Scientist: The target is a bacterial HicB-like antitoxin domain-containing protein, with this sequence: MREVIIYHGEDSYWIAECPSLPGCISQGKTKEEAIQNAKEAISCYIHALEEDHLSVPSERFDAMVVAV

The starting nanobody, numbered sequentially along its chain, is: EVQLLESGGGLVQPGGSLRLSCAASGRTSSIKNMAWFRQAPGKERELVSEITYGGRTNYADSVKGRFTISRDNSKNTLYLQMNSLKPEDTAVYYCNAIVFRGYQQLDYWGQGTLVTVSS

Computed backbone of the complex, before any changes:
């Protein structure tokens, strides 16, 4: 299970980021589309790391949202 | 490490059809997205259509209902079926792939194929 952070992007798009996989960012016209695209991107990202014989980052991600 | 080669462009009359192909070679298993862009003379390159790894598609409003994007993952080939062509569709069409590699995302581009819609 990997955590995905969902938020509004520019031009009415939704952004889905997987913080445990650097650079694994997806988007969609709806939240549901962004989430589905993120699932596919995560799978693709992991397969690419395995082909490169690179370590797959831990699923654990200690993320917090704080006001600054 | 990914090479993209477009084909299928040419001269066609208004109302006609063309099918573009983009053959991907090299390290293709990590392609996240593929897309068609186009650039008319003196204008900015614009997105025409895109397709995700799982087959989800998106189209520019100007081509919806006339163009269909598809990909054949077994052949590593992207297609664009263009129907009901108009003079304003005249442009160089570029294949684009977004690839995951080494903890980052990279863009790859083909050389382009010219589509001319003219009487």
């Amino acid at each position: 299970m990997r955590e995905v952070i969902i938020y509004h992007g520019e031009d009415s798009y939704w952004i889905a980021e997987c913080p445990s996989l650097p650079g694994c960012i997806s988007q969609g016209k709806t939240k549901e589309e962004a989430i589905q695209n993120a699932k596919e991107a995560i799978s693709c990202y992991i397969h690419a790391l395995e082909e490169d014989h690179l370590s797959v980052p831990s699923e654990r991600f200690d993320a917090m949202v704080v006001a600054v | 490490e990914v090479q993209l080669l477009e084909s299928g462009g040419g001269l066609v009359q208004p109302g006609g059809s063309l099918r573009l192909s983009c053959a991907a070679s090299g390290r293709t298993s990590s392609i996240k997205n593929m897309a068609w862009f186009r650039q008319a003379p003196g204008k900015e390159r614009e997105l025409v259509s895109e397709i995700t790894y799982g087959g989800r598609t998106n189209y520019a409003d100007s081509v919806k209902g006339r163009f269909t994007i598809s990909r054949d993952n077994s052949k590593n080939t992207l297609y664009l079926q263009m129907n009901s062509l108009k003079p304003e569709d005249t442009a160089v069409y570029y294949c684009n792939a977004i690839v995951f590699r080494g903890y980052q995302q990279l863009d790859y581009w083909g050389q382009g194929t010219l589509v001319t819609v003219s009487s």

Colleague: All structures and outcomes here are computed predictions, with no measurements of binding behind them.

Scientist: What does Tyr103→Arg do in the binder's CDR3 loop?

Colleague: It is predicted to destabilize the complex severely. Tyrosine rests against target Leu49, Leu54 and Pro57 and hydrogen-bonds to Ser55. With arginine there is no reliable binding arrangement, perhaps because a flexible, charged chain suits this nonpolar patch poorly. The starting sequence remains the working design.

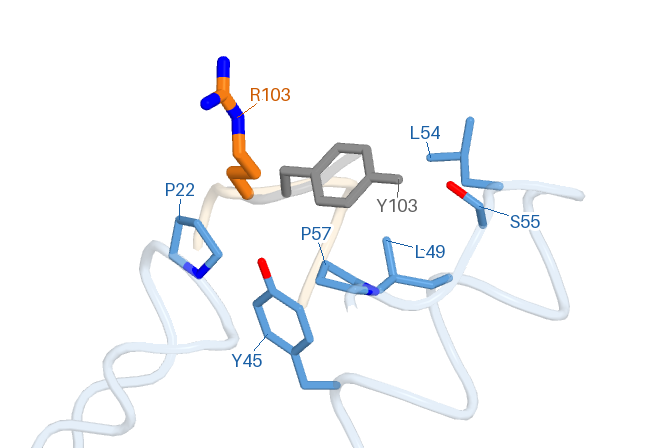
Tyr103→Arg, with the old side chain gray, the new one orange, and target residues including Leu49, Leu54 and Ser55 blue. Dashes in these pictures mark polar contacts in a single prediction; the text follows the consensus of the predictions, so the two can differ.

Scientist: And Gly54→Ala, in CDR2?

Colleague: The prediction is essentially unchanged. A backbone hydrogen bond to target Glu40 gives way to packing against that residue, apparently an even trade. Glycine stays.

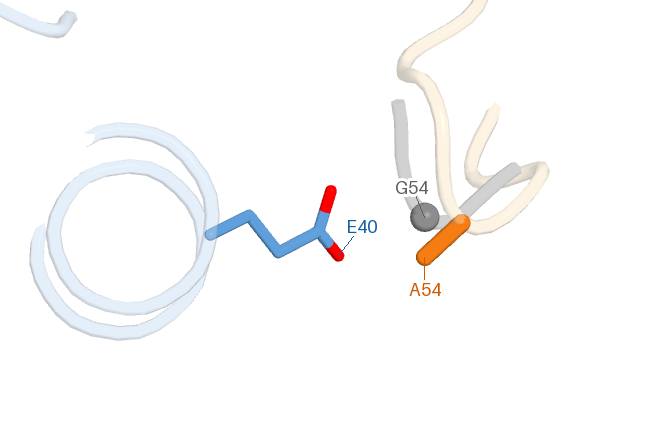
Gly54→Ala beside target Glu40.

Scientist: What about Ser29→Asn, in CDR1?

Colleague: It comes out level and is not kept. Serine hydrogen-bonds to target Glu51, whereas asparagine only grazes Cys44, His47 and Glu51, so that bond seems dispensable.

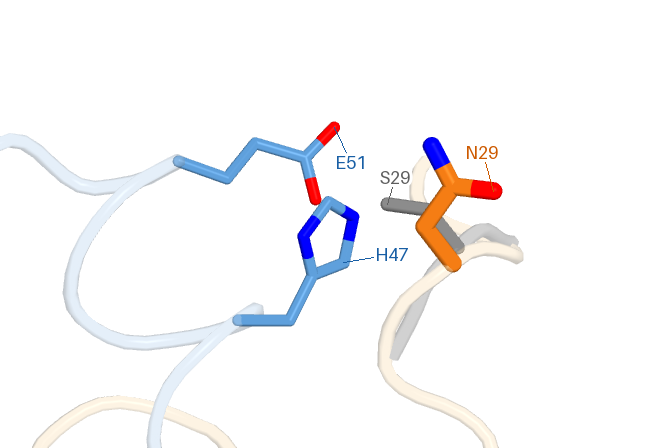
Ser29→Asn with target His47 and Glu51.

Scientist: Suppose Arg27→Asn in CDR1 comes with Tyr53→Met in CDR2.

Colleague: The modelled interface holds steady. Arginine's salt bridges to target Glu51 and Asp52 vanish, along with its hydrogen bond to the Ala48 backbone. However, methionine packs against target Cys44, where tyrosine merely brushed Glu40, and binder Lys32 gains contact with target Ala41. Gains may offset losses; neither substitution is retained.

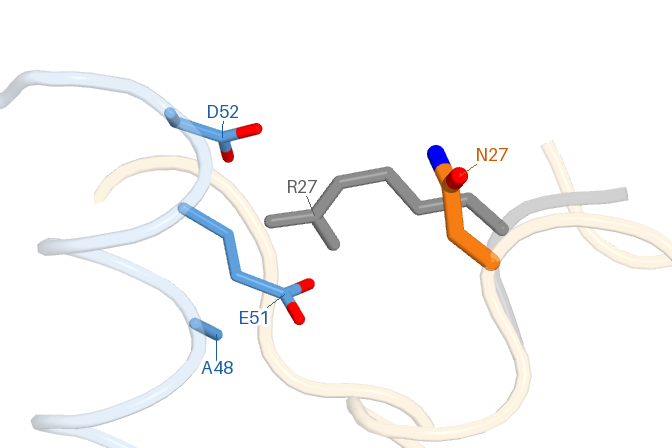
Arg27→Asn with target Ala48, Glu51 and Asp52.

Scientist: How does Gly54→Asn fare in CDR2?

Colleague: It comes out ahead in the prediction and enters the working design. Asparagine keeps the backbone hydrogen bond to target Glu40 and also packs against it, combining what glycine and alanine offer separately. Neighbouring binder Tyr53 also settles against target Ser43 and Cys44, which may contribute.

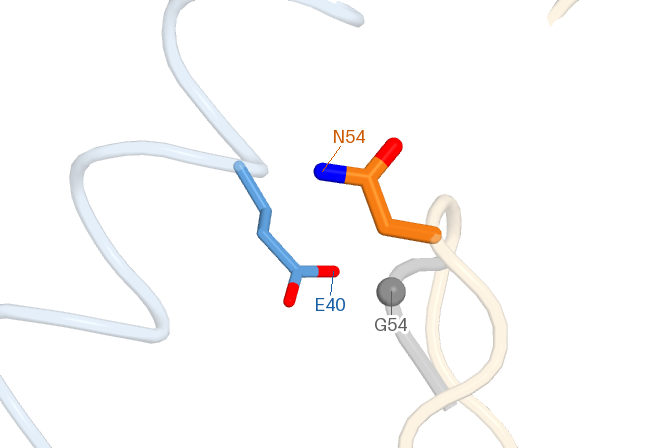
Gly54→Asn beside target Glu40.

Scientist: What about Lys32→Ile in CDR1 together with Asn54→Gly?

Colleague: The modelled interface deteriorates, so both are dropped. Isoleucine lies against target Glu40, Ala41 and Cys44 but lacks lysine's hydrogen bond to the Ile25 backbone. Binder Ser30, Tyr53 and position 54 lose their packing, although Arg56 gains contact with target Glu33. Undoing Asn54 could explain the decline, so isoleucine's own effect is unclear.

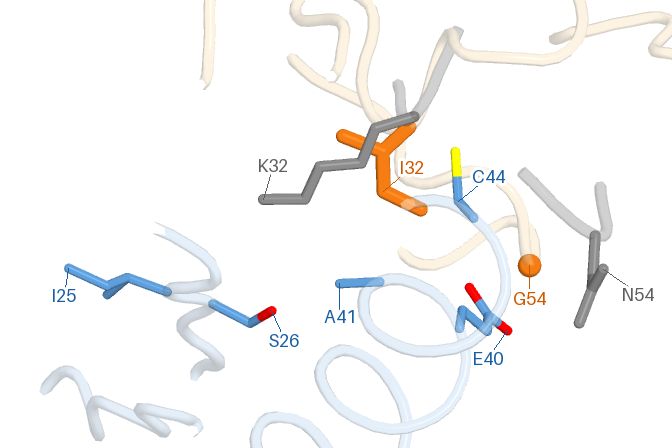
Lys32→Ile and Asn54→Gly with target Ile25, Glu40, Ala41 and Cys44.

Scientist: And Tyr103→Val, in CDR3?

Colleague: That variant falls far behind in the prediction and is discarded. Tyrosine touches target Tyr45, Leu49, Leu54 and Pro57, while valine leaves the binder's placement uncertain. Being nonpolar seems insufficient: valine is short and has no hydroxyl to offer target Ser55.

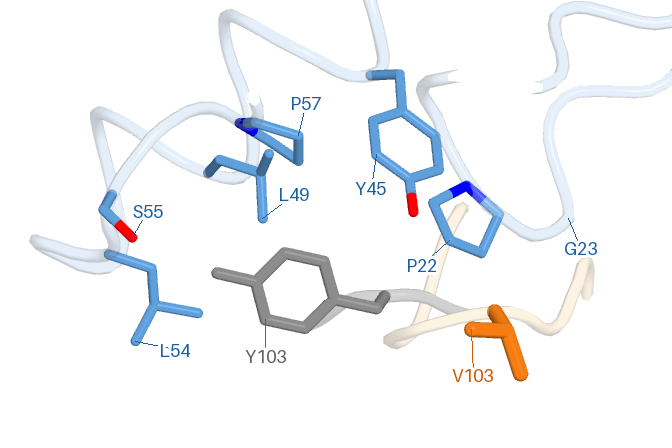
Tyr103→Val with target Tyr45, Leu49, Leu54, Ser55 and Pro57.

Scientist: What happens with Tyr53→His, in CDR2?

Colleague: It is predicted to destabilize the complex, so tyrosine stays. Packing against target Ser43 and Cys44 dwindles to glancing contact with Glu40 and Cys44. Binder Asn54 also loses its backbone hydrogen bond to target Glu40, and binder Ser30 its packing against target Ala48. The smaller ring may support the surrounding interface less well.

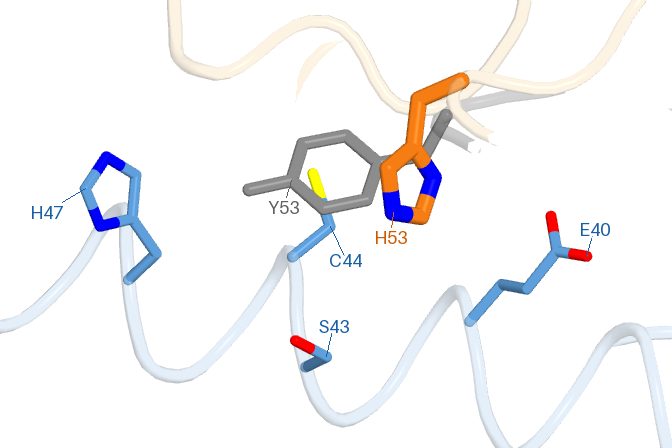
Tyr53→His with target Glu40, Ser43, Cys44 and His47.

Scientist: Take Tyr53→Pro with Phe100→Glu, spanning CDR2 and CDR3.

Colleague: The modelled interface deteriorates sharply, leaving no trustworthy arrangement, and the pair is rejected. Phenylalanine nestles among target Cys24, Ala41, Cys44 and Tyr45, where burying a charge would probably be costly. Proline removes the ring lying on target Ser43 and Cys44 and constrains the backbone. Either substitution, or both, could be responsible.

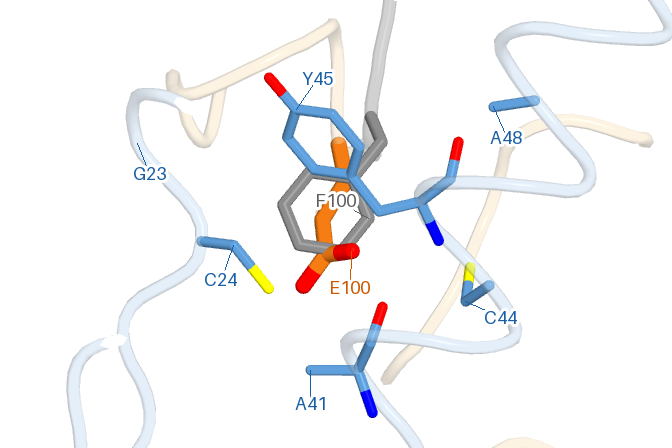
Phe100→Glu laid onto the earlier design's pose, with target Cys24, Ala41, Cys44 and Tyr45.

Scientist: How about Arg56→Lys, in CDR2?

Colleague: Lysine comes out behind in the prediction, and arginine remains. Arginine packs against target Gln36, hydrogen-bonds to Asn37 and forms a salt bridge with Glu40. Lysine only skims Gln36 and Asn37, and binder Tyr53 loses its packing against target Ser43. Arginine's reach and broad, hydrogen-bonding guanidinium group probably matter beyond its charge.

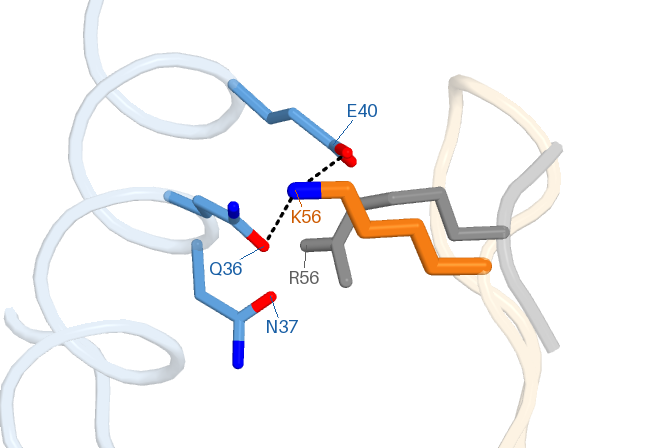
Arg56→Lys with target Gln36, Asn37 and Glu40.

Scientist: And Ser30→Pro, in CDR1?

Colleague: It is predicted to stabilize the complex and is carried forward. Serine rests on target Ala48, while proline's ring covers Cys44, His47 and Ala48 along the helix. The backbone of binder Tyr103 gains a hydrogen bond to target Tyr45. Binder Arg27, Ser29 and Lys32 lose hydrogen bonds to target Ala48, Glu51 and Ile25 respectively, but broader packing and a stiffer loop plausibly outweigh that.

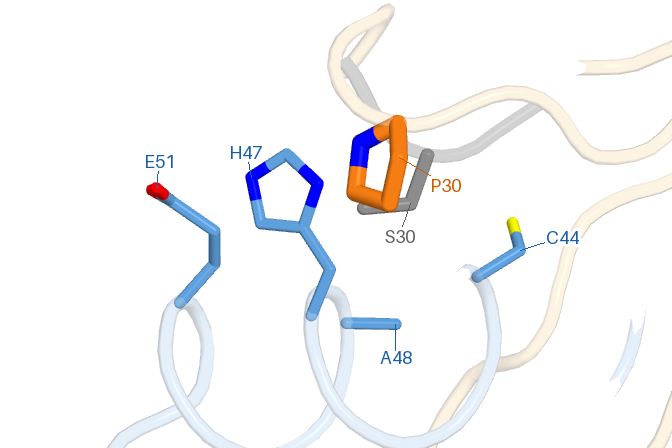
Ser30→Pro with target Cys44, His47, Ala48 and Glu51.

Scientist: What do Gly102→Asp and Asp107→Ser do together in CDR3?

Colleague: The modelled interface improves, and both join the working design. Glycine grazes target Asp52 and Leu54, its replacement grazes only Leu54, and binder position 107 makes no lasting contact either way. The contacts do not explain the gain, and neither substitution can be credited alone.

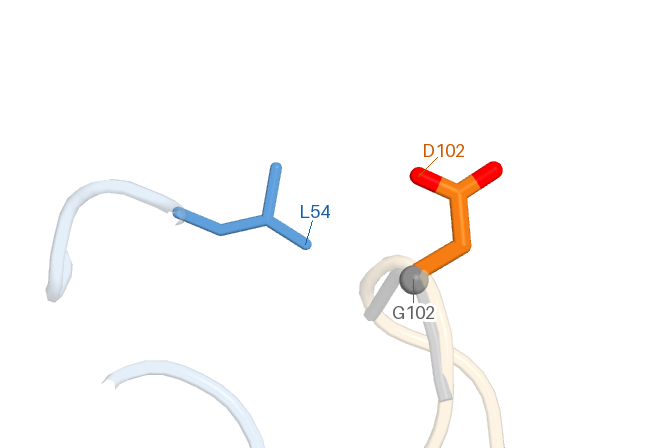
Gly102→Asp beside target Leu54.

Scientist: And Tyr103→Ser with Gln105→Tyr, in the same loop?

Colleague: This variant lands far behind in the prediction, without a dependable placement, and is set aside. Serine is probably too small to cover target Leu49, Leu54 and Pro57 as the ring does. Glutamine only brushes target Gly23 and Ile25, though a bulky replacement could also do harm.

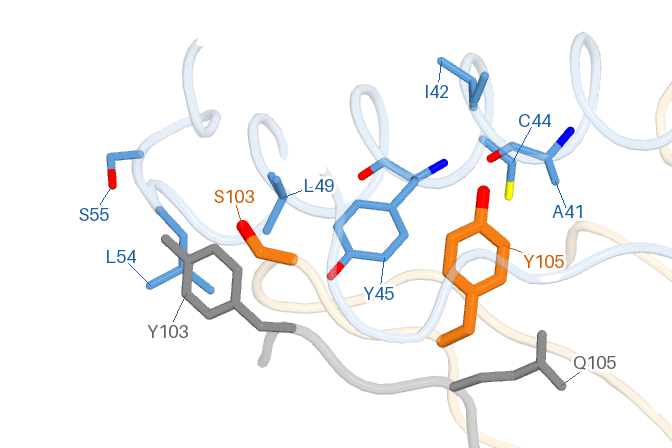
Tyr103→Ser and Gln105→Tyr laid onto the earlier design's pose, with target Tyr45, Leu49, Leu54 and Ser55.

Scientist: What about Ile31→Thr, in CDR1?

Colleague: The prediction hardly moves, and isoleucine stays. Both side chains only skim target Cys44, suggesting a peripheral position. Binder Lys32 gains packing against target Ala41 without evident benefit.

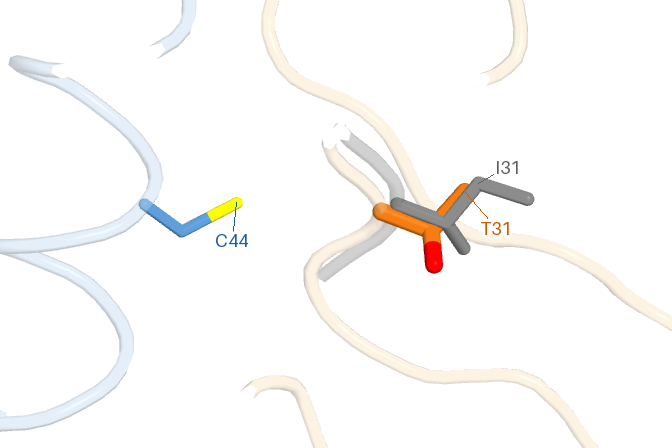
Ile31→Thr beside target Cys44.

Scientist: And Asn33→Lys, also in CDR1?

Colleague: It is predicted to be neutral and is not adopted. Neither residue engages the target consistently, which may be why the added charge matters little.

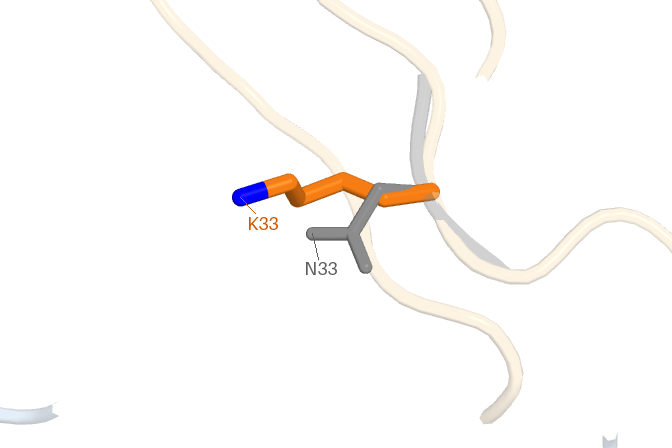
Asn33→Lys, with no target residue near enough to draw.

Scientist: Suppose Lys32→Leu accompanies Asn33→Lys.

Colleague: The pair comes out level, leaving the working design unchanged. Binder Lys32 now only brushes target Ile25, Ser26, Ala41 and Cys44; leucine packs against the latter two, while position 33 stays disengaged. Binder Tyr53 gains packing against target Glu40, and binder Arg101 a salt bridge with target Asp52. Extra contacts need not improve a prediction.

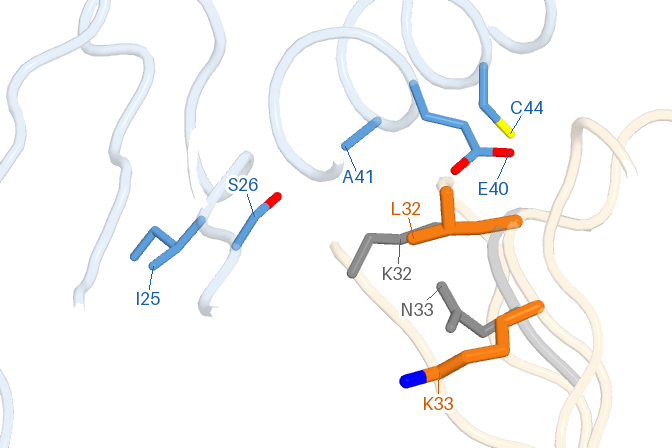
Lys32→Leu and Asn33→Lys with target Ile25, Ser26, Ala41 and Cys44.

Scientist: How does Tyr103→Gln fare in CDR3?

Colleague: The modelled interface deteriorates, so tyrosine is retained. Glutamine packs against target Pro22, giving up the contacts with Leu49, Leu54 and Pro57 and the hydrogen bonds to Tyr45 and Ser55. A polar tip apparently cannot replace a hydroxyl-bearing ring.

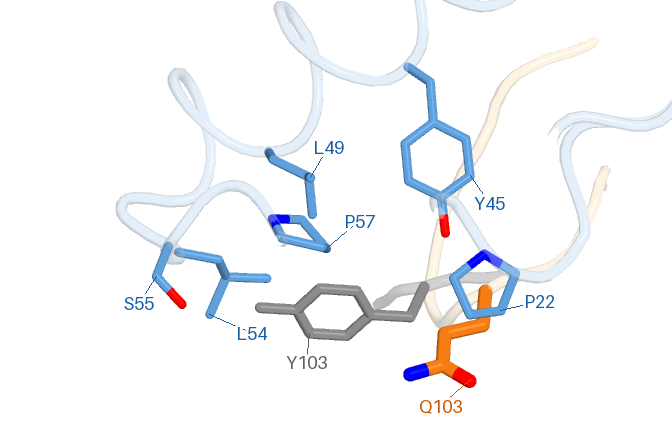
Tyr103→Gln with target Pro22, Leu49, Leu54, Ser55 and Pro57.

Scientist: Which design is best overall?

Colleague: The one carrying Ser30→Pro, Gly54→Asn, Gly102→Asp and Asp107→Ser. It comes out far ahead of the start in the prediction, with a confidently modelled interface. Its sequence is: EVQLLESGGGLVQPGGSLRLSCAASGRTSPIKNMAWFRQAPGKERELVSEITYNGRTNYADSVKGRFTISRDNSKNTLYLQMNSLKPEDTAVYYCNAIVFRDYQQLSYWGQGTLVTVSS

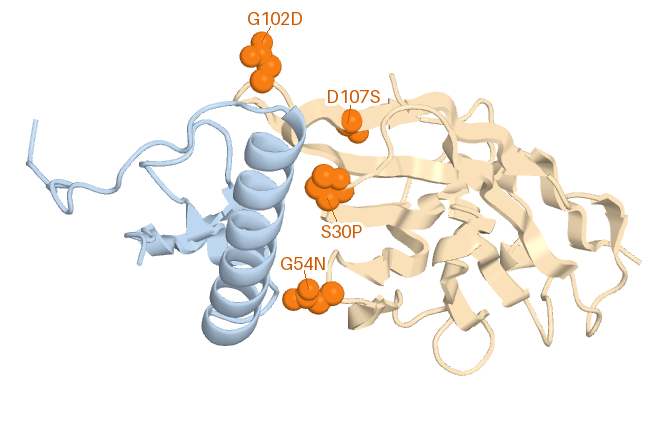
The whole final complex, with the target pale blue, the binder pale orange, and side chains that differ from the start as orange spheres.

Scientist: So what does this target want from a binder?

Colleague: The predictions favor aromatic CDR3 side chains on its nonpolar surface. Binder Tyr103 has the clearest support, covering target Leu49, Leu54 and Pro57 while hydrogen-bonding to Ser55. Binder Phe100 sits among target Cys24, Ala41, Cys44 and Tyr45, though no variant isolates its contribution.

Along the target helix, they favor binder Pro30 against Cys44, His47 and Ala48, and a sizeable side chain such as binder Tyr53 against Ser43 and Cys44. Around target Glu40, they favor binder Asn54 for packing with a backbone hydrogen bond, and Arg56 for its salt bridge. Binder Asp102 and Ser107 are favored as a pair, for unclear reasons, while positions 29, 31 and 33 tolerate the substitutions tried.

They argue against giving up the binder's Tyr103, putting histidine at 53 or lysine at 56, and combining proline at 53 with glutamate at 100.